Q: A tryptophan, the only one at the site, sits on a helix beside a group of strands in a TfoX N-terminal domain-containing protein from Paenibacillus. The binder is an antibody Fv.

The target sequence, possibly a single domain, is: MLYIGKLCLKYEGKAFASFFEEEMVFKLSGAPHANALQLAGAQLFDPSGKKRPMKDWVQVPYAHVESWMDYAEAALNQLREAGA

The starting Fv is: VH: EVQLQESGPSLVKPSQTLSLTCSVTGDSVTSDYWSWIRKFPGNKLEYMGYISYSGETEYHPSLKSRISITRDTSKNQHYLQLSSVTTEDTATYYCANVDGDYWGEGTLVTVSA VL: DIVLTQSPATLSVTPGDSVSLSCRASQSVIMFLHWYQQKSHESPRLLIKYLRLRESGIPSRFSGSGSGTDFTLSINSVETEDFGMYFCQQSKEDPYTFGGGTKLEIK

In silico complex, binder last:
Amino acid sequence: MLYIGKLCLKYEGKAFASFFEEEMVFKLSGAPHANALQLAGAQLFDPSGKKRPMKDWVQVPYAHVESWMDYAEAALNQLREAGA
Amino acid sequence: EVQLQESGPSLVKPSQTLSLTCSVTGDSVTSDYWSWIRKFPGNKLEYMGYISYSGETEYHPSLKSRISITRDTSKNQHYLQLSSVTTEDTATYYCANVDGDYWGEGTLVTVSA
Amino acid sequence: DIVLTQSPATLSVTPGDSVSLSCRASQSVIMFLHWYQQKSHESPRLLIKYLRLRESGIPSRFSGSGSGTDFTLSINSVETEDFGMYFCQQSKEDPYTFGGGTKLEIK
Repeated sequence: MLYIGKLCLKYEGKAFASFFEEEMVFKLSGAPHANALQLAGAQLFDPSGKKRPMKDWVQVPYAHVESWMDYAEAALNQLREAGA
Repeated sequence: EVQLQESGPSLVKPSQTLSLTCSVTGDSVTSDYWSWIRKFPGNKLEYMGYISYSGETEYHPSLKSRISITRDTSKNQHYLQLSSVTTEDTATYYCANVDGDYWGEGTLVTVSA
Repeated sequence: DIVLTQSPATLSVTPGDSVSLSCRASQSVIMFLHWYQQKSHESPRLLIKYLRLRESGIPSRFSGSGSGTDFTLSINSVETEDFGMYFCQQSKEDPYTFGGGTKLEIK
């Protein structure tokens, strides 16, 4: 579980997004994952800084704040569908 | 199922310390951020502060000199202490997790001579 | 401190009406704005987190919208169980703060 700050977005106990160092990190797969990684400055989340990124988690800079809710909803929807 | 329950005295005299306990069941106190919120007469809510999973605290600046939030991981409880109370501290006190998913039932504390 | 100003203070409606409750922040909270319902003698109940993410078990007639400093809670076709207090709360910056509330009451 991603546990890097006090604001970890959860659904039924499972995290799907987090606020980290003034940026957002989203658990994504498929097209939303690819689209998020194409945003300027976005990268796979690497909380240790030791080049060990978490493949499903995309860190999105504040420059894209207007898209954050779209990615949060995508992450939540994917989590709900996976549990269906 | 996570449940929270406040306990402590319902009447406190001015200048005394208000002390409340939040008992957590169904989850560990070290797995979340735990907070205290109070509701004044007139339906005004104040976020008093919280304690992190690692034991670090954050307090409302207006309460900073009088408030302490602590925890006991062996009892799975967290606590509020508010010193030097006045009648303006009369409120219903709630414990909750920071995300707002779980709330205690609340306990009315009246500060009166 | 970020001040949240809710309006109107009281909203009187008939069941079946659709309503909008306003919350304005003194500075941007981005999407870190949440909505609670509190009925008499009950604890607050989280309705919507992070602008528009509805909590589990909350009816679809509740929705959130807005951005930055202006936020709206919408209730489509108010039901009798919806009457009570509604609060917005921000978690962008410490100290976390609540709005002053809107009372939704039967006309």

How do they meet?

A: Every structure and binding outcome here is a computed prediction, not a measurement. H: and L: mark the antibody's heavy and light chains, each numbered sequentially, and target residues have no prefix.

That tryptophan, Trp68, lies against L:Ile30. Other light-chain residues cover Leu7 in a loop, Leu9, Phe16, Phe19 and Met24 on the strands, and Met69, Asp70 and Glu73 on the helix. Lys6 meets both antibody chains.

Q: What does H:E58Y in CDR-H2 do?

A: Predicted binding is about the same. Neither glutamate nor tyrosine keeps a steady contact with the target, so the starting design stays.

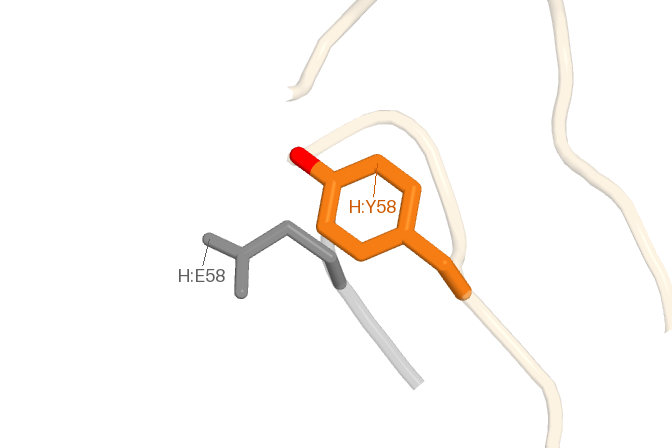
H:E58Y, with the old side chain gray and the new one orange; target residues, blue in these close-ups, are too distant to appear. Only one of the repeated predictions is pictured each time, with dashes for its possible hydrogen bonds; only those that persist from model to model count as bonds in the text.

Q: What about H:Y53V in CDR-H2 together with L:K92F in CDR-L3?

A: This variant is predicted to bind more tightly and becomes the best design so far. L:Lys92 only grazes Glu22, whereas L:Phe92 rests against Leu7 and Phe19, a hydrophobic patch suited to an aromatic ring. H:Val53 gives up the tyrosine's contact with Tyr3.

Elsewhere, L:Met31 and L:Phe32 reach Leu9 and L:Tyr50 gains a hydrogen bond to the Lys10 backbone, while H:Tyr33 and H:Tyr50 stop packing against Lys6. The new ring is a plausible cause, but the swaps come together, so neither can take the credit.

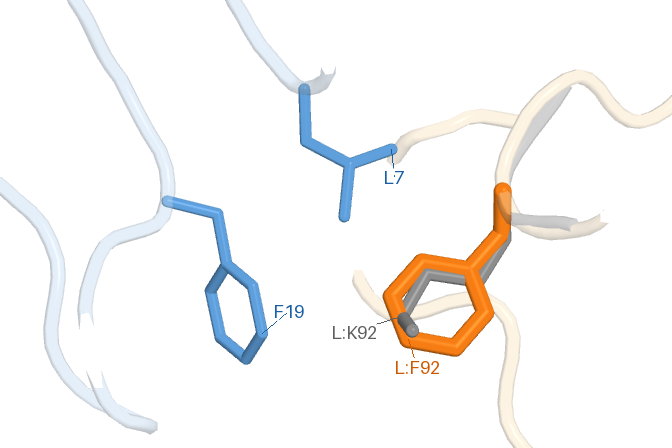
L:K92F beside Leu7 and Phe19, with the old binder laid onto the new pose.

Q: How does L:F32L in CDR-L1 fare?

A: It is predicted to bind much more weakly. L:Phe32 lies against Leu7, Leu9 and Phe19, and with leucine the model finds no convincing placement for the antibody. Leucine is hydrophobic too, so the ring's breadth probably matters.

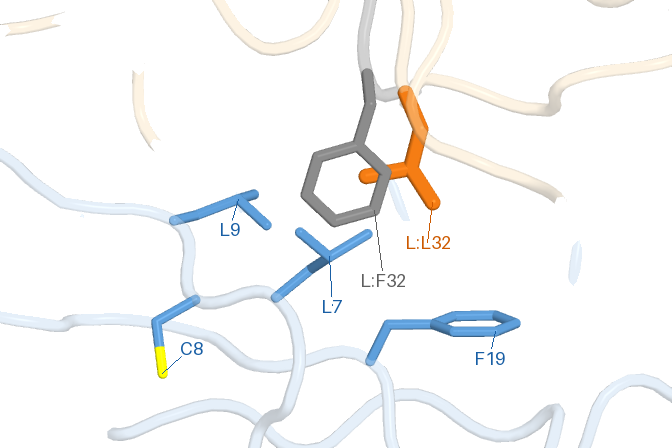
L:F32L with Leu7, Cys8, Leu9 and Phe19.

Q: And L:Y50F in CDR-L2?

A: Much weaker binding is predicted. L:Tyr50 touches Leu9 and Phe16 and hydrogen-bonds to the Lys10 backbone, while phenylalanine keeps only Leu9. The antibody shifts, and the salt bridge from H:Asp99 to Lys10 breaks. These side chains differ only by a hydroxyl, which suggests that its hydrogen bond helps hold the complex in register.

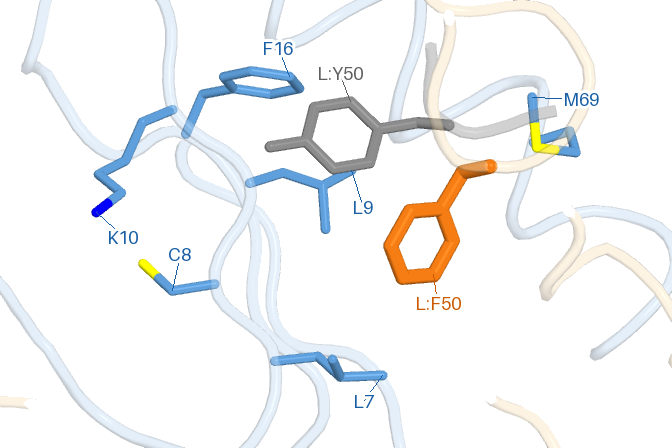
L:Y50F with Leu7, Cys8, Leu9, Lys10, Phe16 and Met69.

Q: What happens with L:Y96R in CDR-L3?

A: Predicted binding hardly changes, and the swap is not kept. The tyrosine only brushes Lys6 and the arginine makes no lasting contact, so little seems to be at stake.

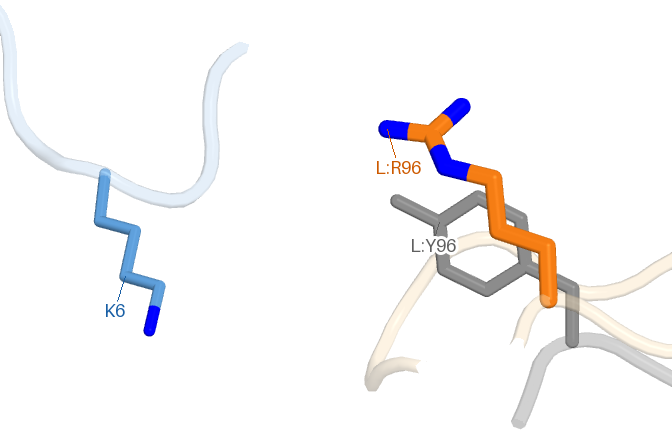
L:Y96R near Lys6.

Q: What about L:L53I in CDR-L2?

A: The variant is predicted to bind more tightly, making it the best design so far. Leucine touches Phe16, Met69, Glu73 and Leu76, and isoleucine keeps the hydrophobic partners while leaving Glu73. Branching closer to the backbone may fit better where strand meets helix, though no new contact accounts for the gain.

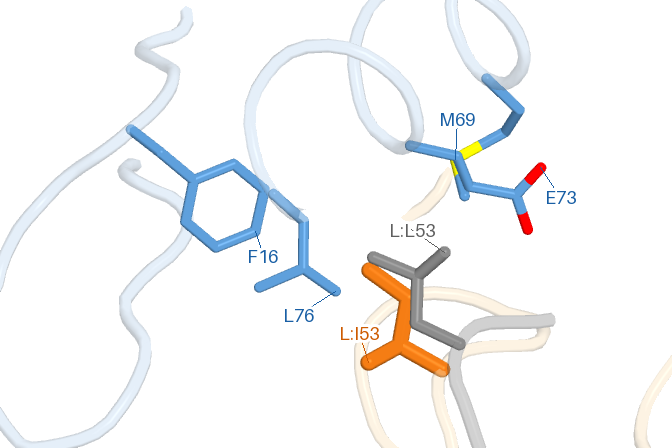
L:L53I among Phe16, Met69, Glu73 and Leu76.

Q: How do L:F32R and L:Y50N do together?

A: The pair is predicted to bind far more weakly. The antibody settles in a different pose, where L:Arg32 touches Leu7 and hydrogen-bonds to Ser18 and the backbones of Leu7 and Phe19. The phenylalanine's packing against Cys8, Leu9 and Phe19 is gone, and L:Asn50 loses the tyrosine's hold on Leu9 and Lys10. New polar bonds apparently cannot replace the aromatic cover on this hydrophobic surface.

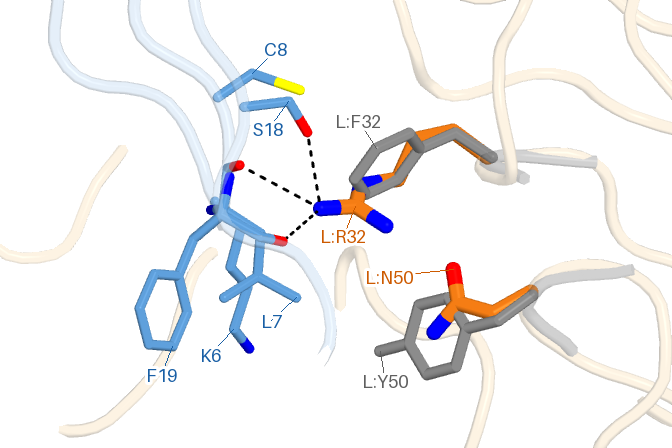
L:F32R and L:Y50N with Lys6, Leu7, Cys8, Ser18 and Phe19, the old binder laid onto the new pose.

Q: And L:Y50H with L:D94Q in CDR-L3?

A: The prediction is for much weaker binding. The Fv docks differently, with L:His50 against Leu7 and Cys8 instead of Leu9 and Lys10. Neutral L:Gln94 lacks the aspartate's salt bridge to Lys6 and lies against Gly13, bonding backbone to backbone. Either swap could be responsible.

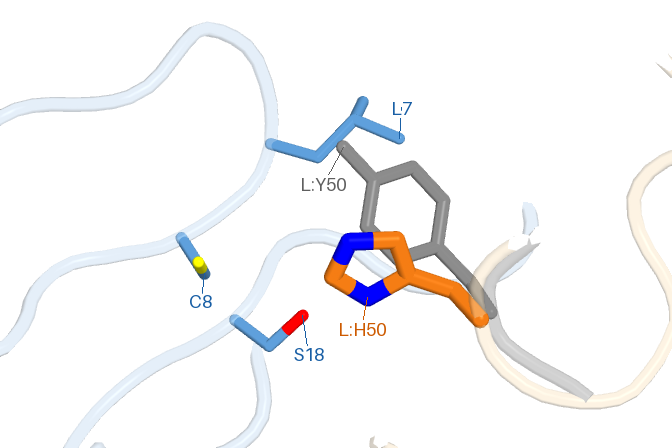
L:Y50H with Leu7, Cys8 and Ser18, the old binder laid onto the new pose.

Q: What comes of L:R52L in CDR-L2 with L:F92M?

A: Together they are predicted to bind much more weakly. L:Leu52 touches Met69 and Glu73 but has no charge to sustain the arginine's salt bridges with Asp70 and Glu73. L:Met92 keeps Phe19 and loses Leu7. L:Tyr50 also lets go of the Lys10 backbone, and L:Ile53 of Met69. The blame cannot be divided between the swaps.

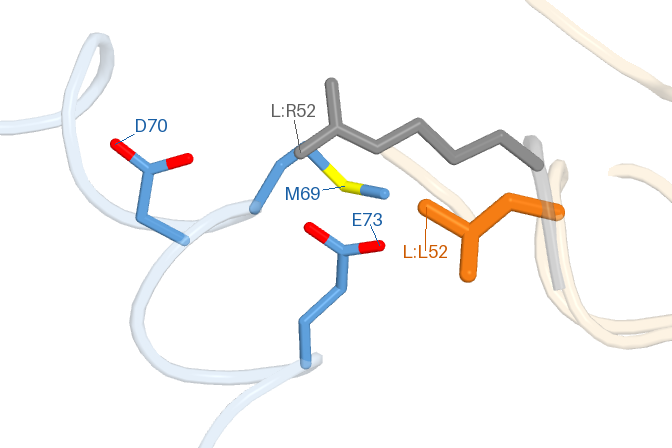
L:R52L facing Met69, Asp70 and Glu73.

Q: What does H:V53P in CDR-H2 do?

A: Tighter binding is predicted, and this is now the best design so far. Neither valine nor proline steadily touches the target, so contacts do not explain it. Proline might stiffen the loop, but that is conjecture.

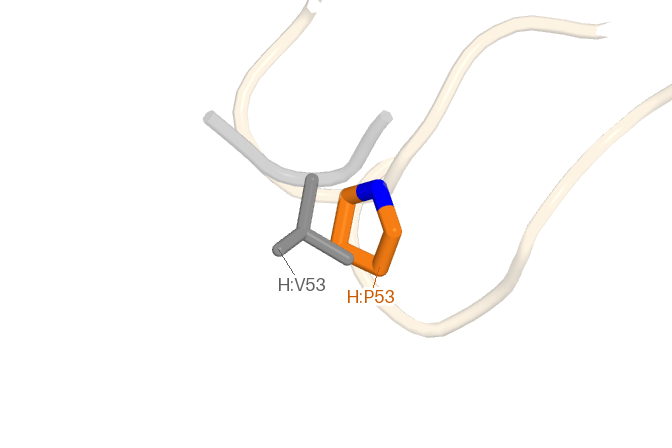
H:V53P, with no target residue near enough to be drawn.

Q: How about L:F92I?

A: This variant is predicted to bind far more weakly. Isoleucine holds Phe19 but misses Leu7, as methionine does. L:Tyr50 loses its bond to Lys10, and a new hydrogen bond from L:Ser56 to Glu12 does not make up the difference. As the only swap, it shows that phenylalanine matters here, probably by spanning Leu7 and Phe19.

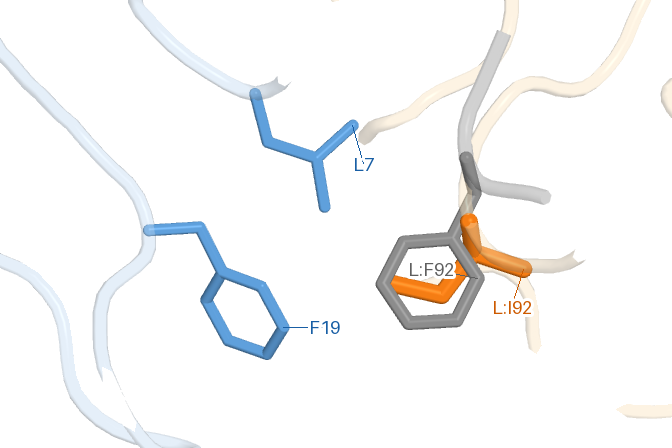
L:F92I beside Leu7 and Phe19.

Q: And L:L51V in CDR-L2?

A: It is predicted to bind more weakly. Leucine rests on Met69, whereas valine, a carbon shorter, has no steady partner. It probably cannot reach the helix.

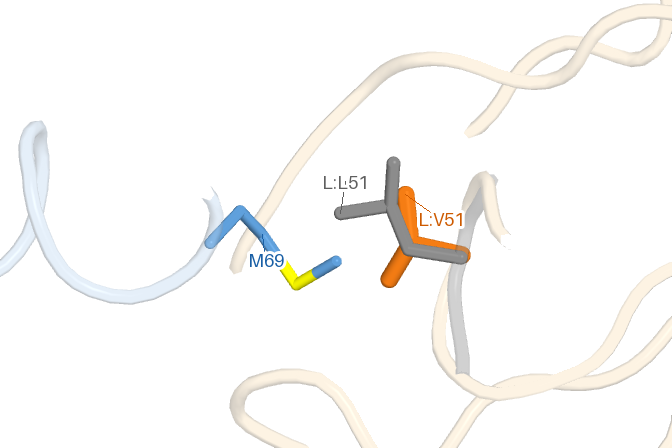
L:L51V near Met69.

Q: What happens with H:D32W in CDR-H1 plus L:Y50M?

A: Predicted binding is much weaker. H:Asp32 only skims Lys10, while the tryptophan packs against Cys8 and Lys10. L:Met50 keeps Leu9 but loses the hydrogen bond to the Lys10 backbone.

The complex shifts, bringing H:Asp99 to Cys8 and H:Asp101 to Lys10, but parting L:Ile30 from Trp68, L:Phe32 from Leu9 and L:Arg52 from Asp70. This fits the other replacements of L:Tyr50, though the tryptophan's own effect is unknown.

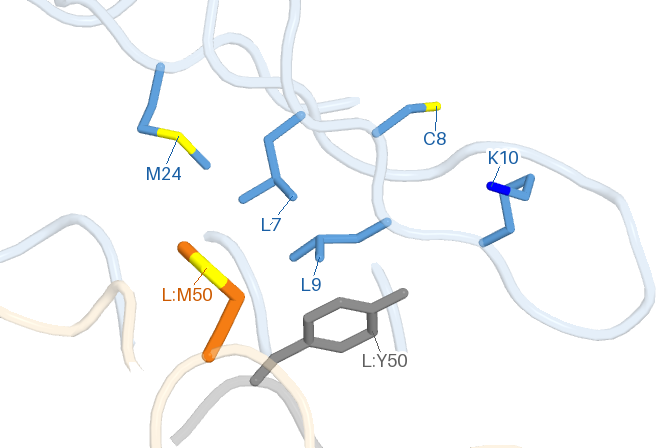
L:Y50M with Leu7, Cys8, Leu9, Lys10 and Met24.

Q: What about L:R52Y?

A: It is predicted to bind much more weakly. Arginine lies along Met69 and Glu73 and pairs its charge with Asp70 and Glu73. With tyrosine, no reliable arrangement of the complex emerges. Like leucine it is uncharged, which suggests that this acidic stretch needs a positive partner.

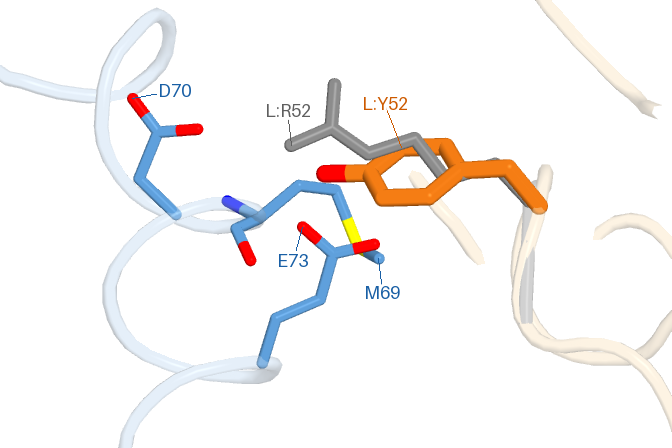
L:R52Y with Met69, Asp70 and Glu73, the variant laid onto the earlier design's pose.

Q: How does L:F92Y fare alongside L:D94Q?

A: The combination is predicted to bind far more weakly. L:Tyr92 keeps Phe19 but not Leu7, and L:Gln94 loses Lys6 without finding another partner. As the antibody shifts, H:Asp99 and L:Tyr50 lose their bonds to Lys10, and L:Phe32 leaves Leu9. The added hydroxyl, the missing charge or both may be the cause.

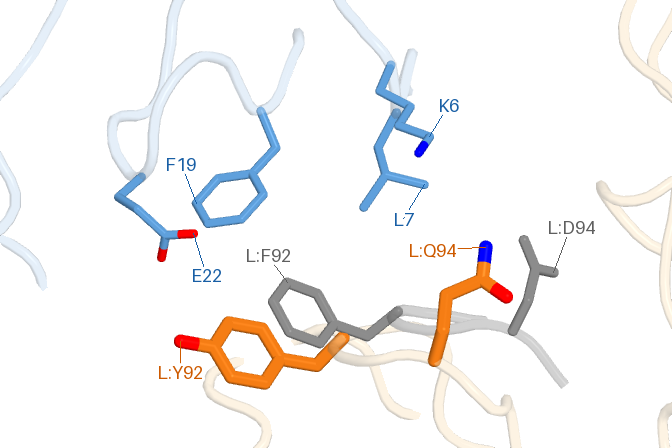
L:F92Y and L:D94Q with Lys6, Leu7, Phe19 and Glu22.

Q: And L:D94E?

A: Weaker binding is predicted. Glutamate forms a salt bridge with Lys6 just as aspartate does, so the contacts leave the loss unexplained. The longer side chain may be harder to hold in place.

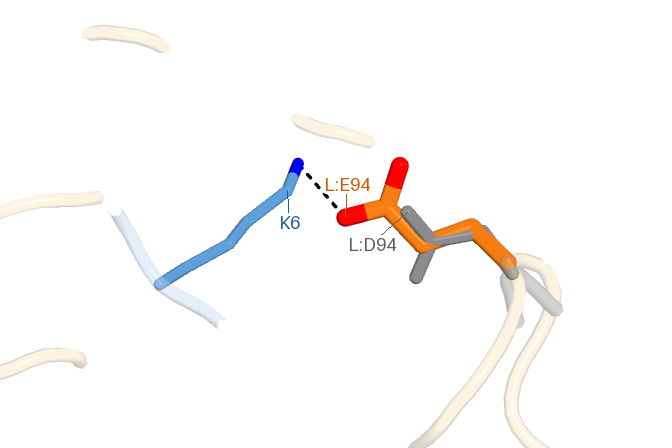
L:D94E facing Lys6.

Q: What does L:I53Y do?

A: That variant is predicted to bind much more weakly. Isoleucine nestles among Phe16, Met69 and Leu76, but the tyrosine variant cannot be placed on the target with confidence. A space that takes leucine or isoleucine is probably too small for the ring.

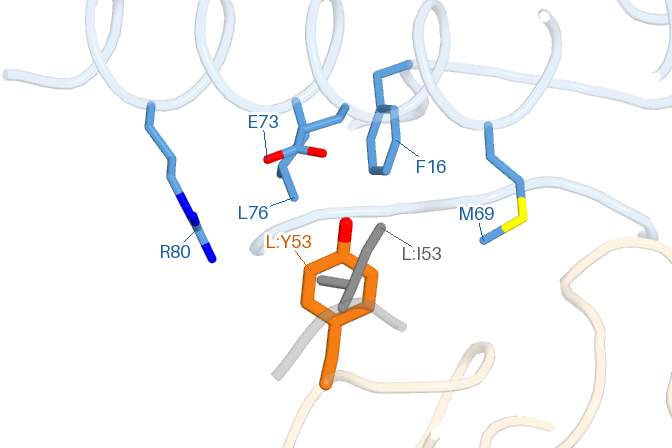
L:I53Y with Phe16, Met69, Glu73, Leu76 and Arg80.

Q: Which design comes out best overall?

A: The one carrying L:K92F, L:L53I and H:Y53P, the last reached by way of valine. It is predicted to bind much more tightly than the starting design, with a confidently modelled interface.

Its sequence is: VH: EVQLQESGPSLVKPSQTLSLTCSVTGDSVTSDYWSWIRKFPGNKLEYMGYISPSGETEYHPSLKSRISITRDTSKNQHYLQLSSVTTEDTATYYCANVDGDYWGEGTLVTVSA VL: DIVLTQSPATLSVTPGDSVSLSCRASQSVIMFLHWYQQKSHESPRLLIKYLRIRESGIPSRFSGSGSGTDFTLSINSVETEDFGMYFCQQSFEDPYTFGGGTKLEIK

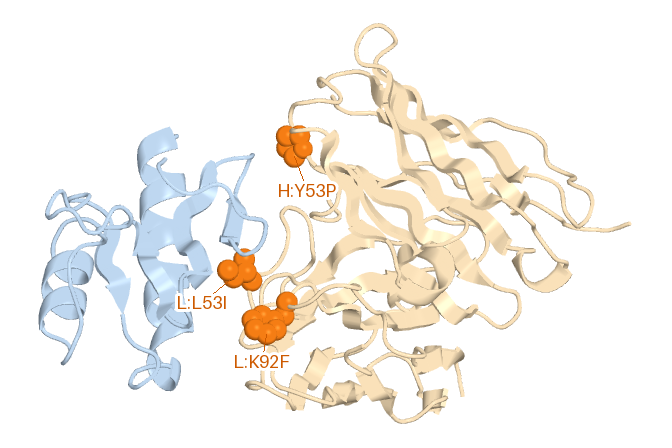
The whole final complex, with the target pale blue, the binder pale orange and the side chains that differ from the start as orange spheres.

Q: So what does this target want from a binder?

A: The predictions favor a closely fitted hydrophobic surface, supplied mostly by the light chain. Phenylalanines at L:32 and L:92 cover Leu7 and Phe19, with L:Phe32 also reaching Leu9. Tyrosine at L:50 combines packing on Leu9 with a hydrogen bond to the Lys10 backbone. Around Met69, the preference is for leucine at L:51 and isoleucine at L:53. L:Ile30 and L:Met31 cover Trp68, though no variant tests them.

Complementary charges border that surface: arginine at L:52 for Asp70 and Glu73, aspartate at L:94 for Lys6, and the untested H:Asp99 for Lys10. Proline is favored at H:53 without a clear reason, while the swaps at H:58 and L:96 make little difference.

The predictions argue against replacing the rings at L:32 and L:92, removing the hydroxyl at L:50, shortening L:51, putting a bulky ring at L:53, neutralizing L:52 or lengthening L:94. Even conservative swaps can weaken predicted binding here, so shape and reach appear to matter as much as chemical class.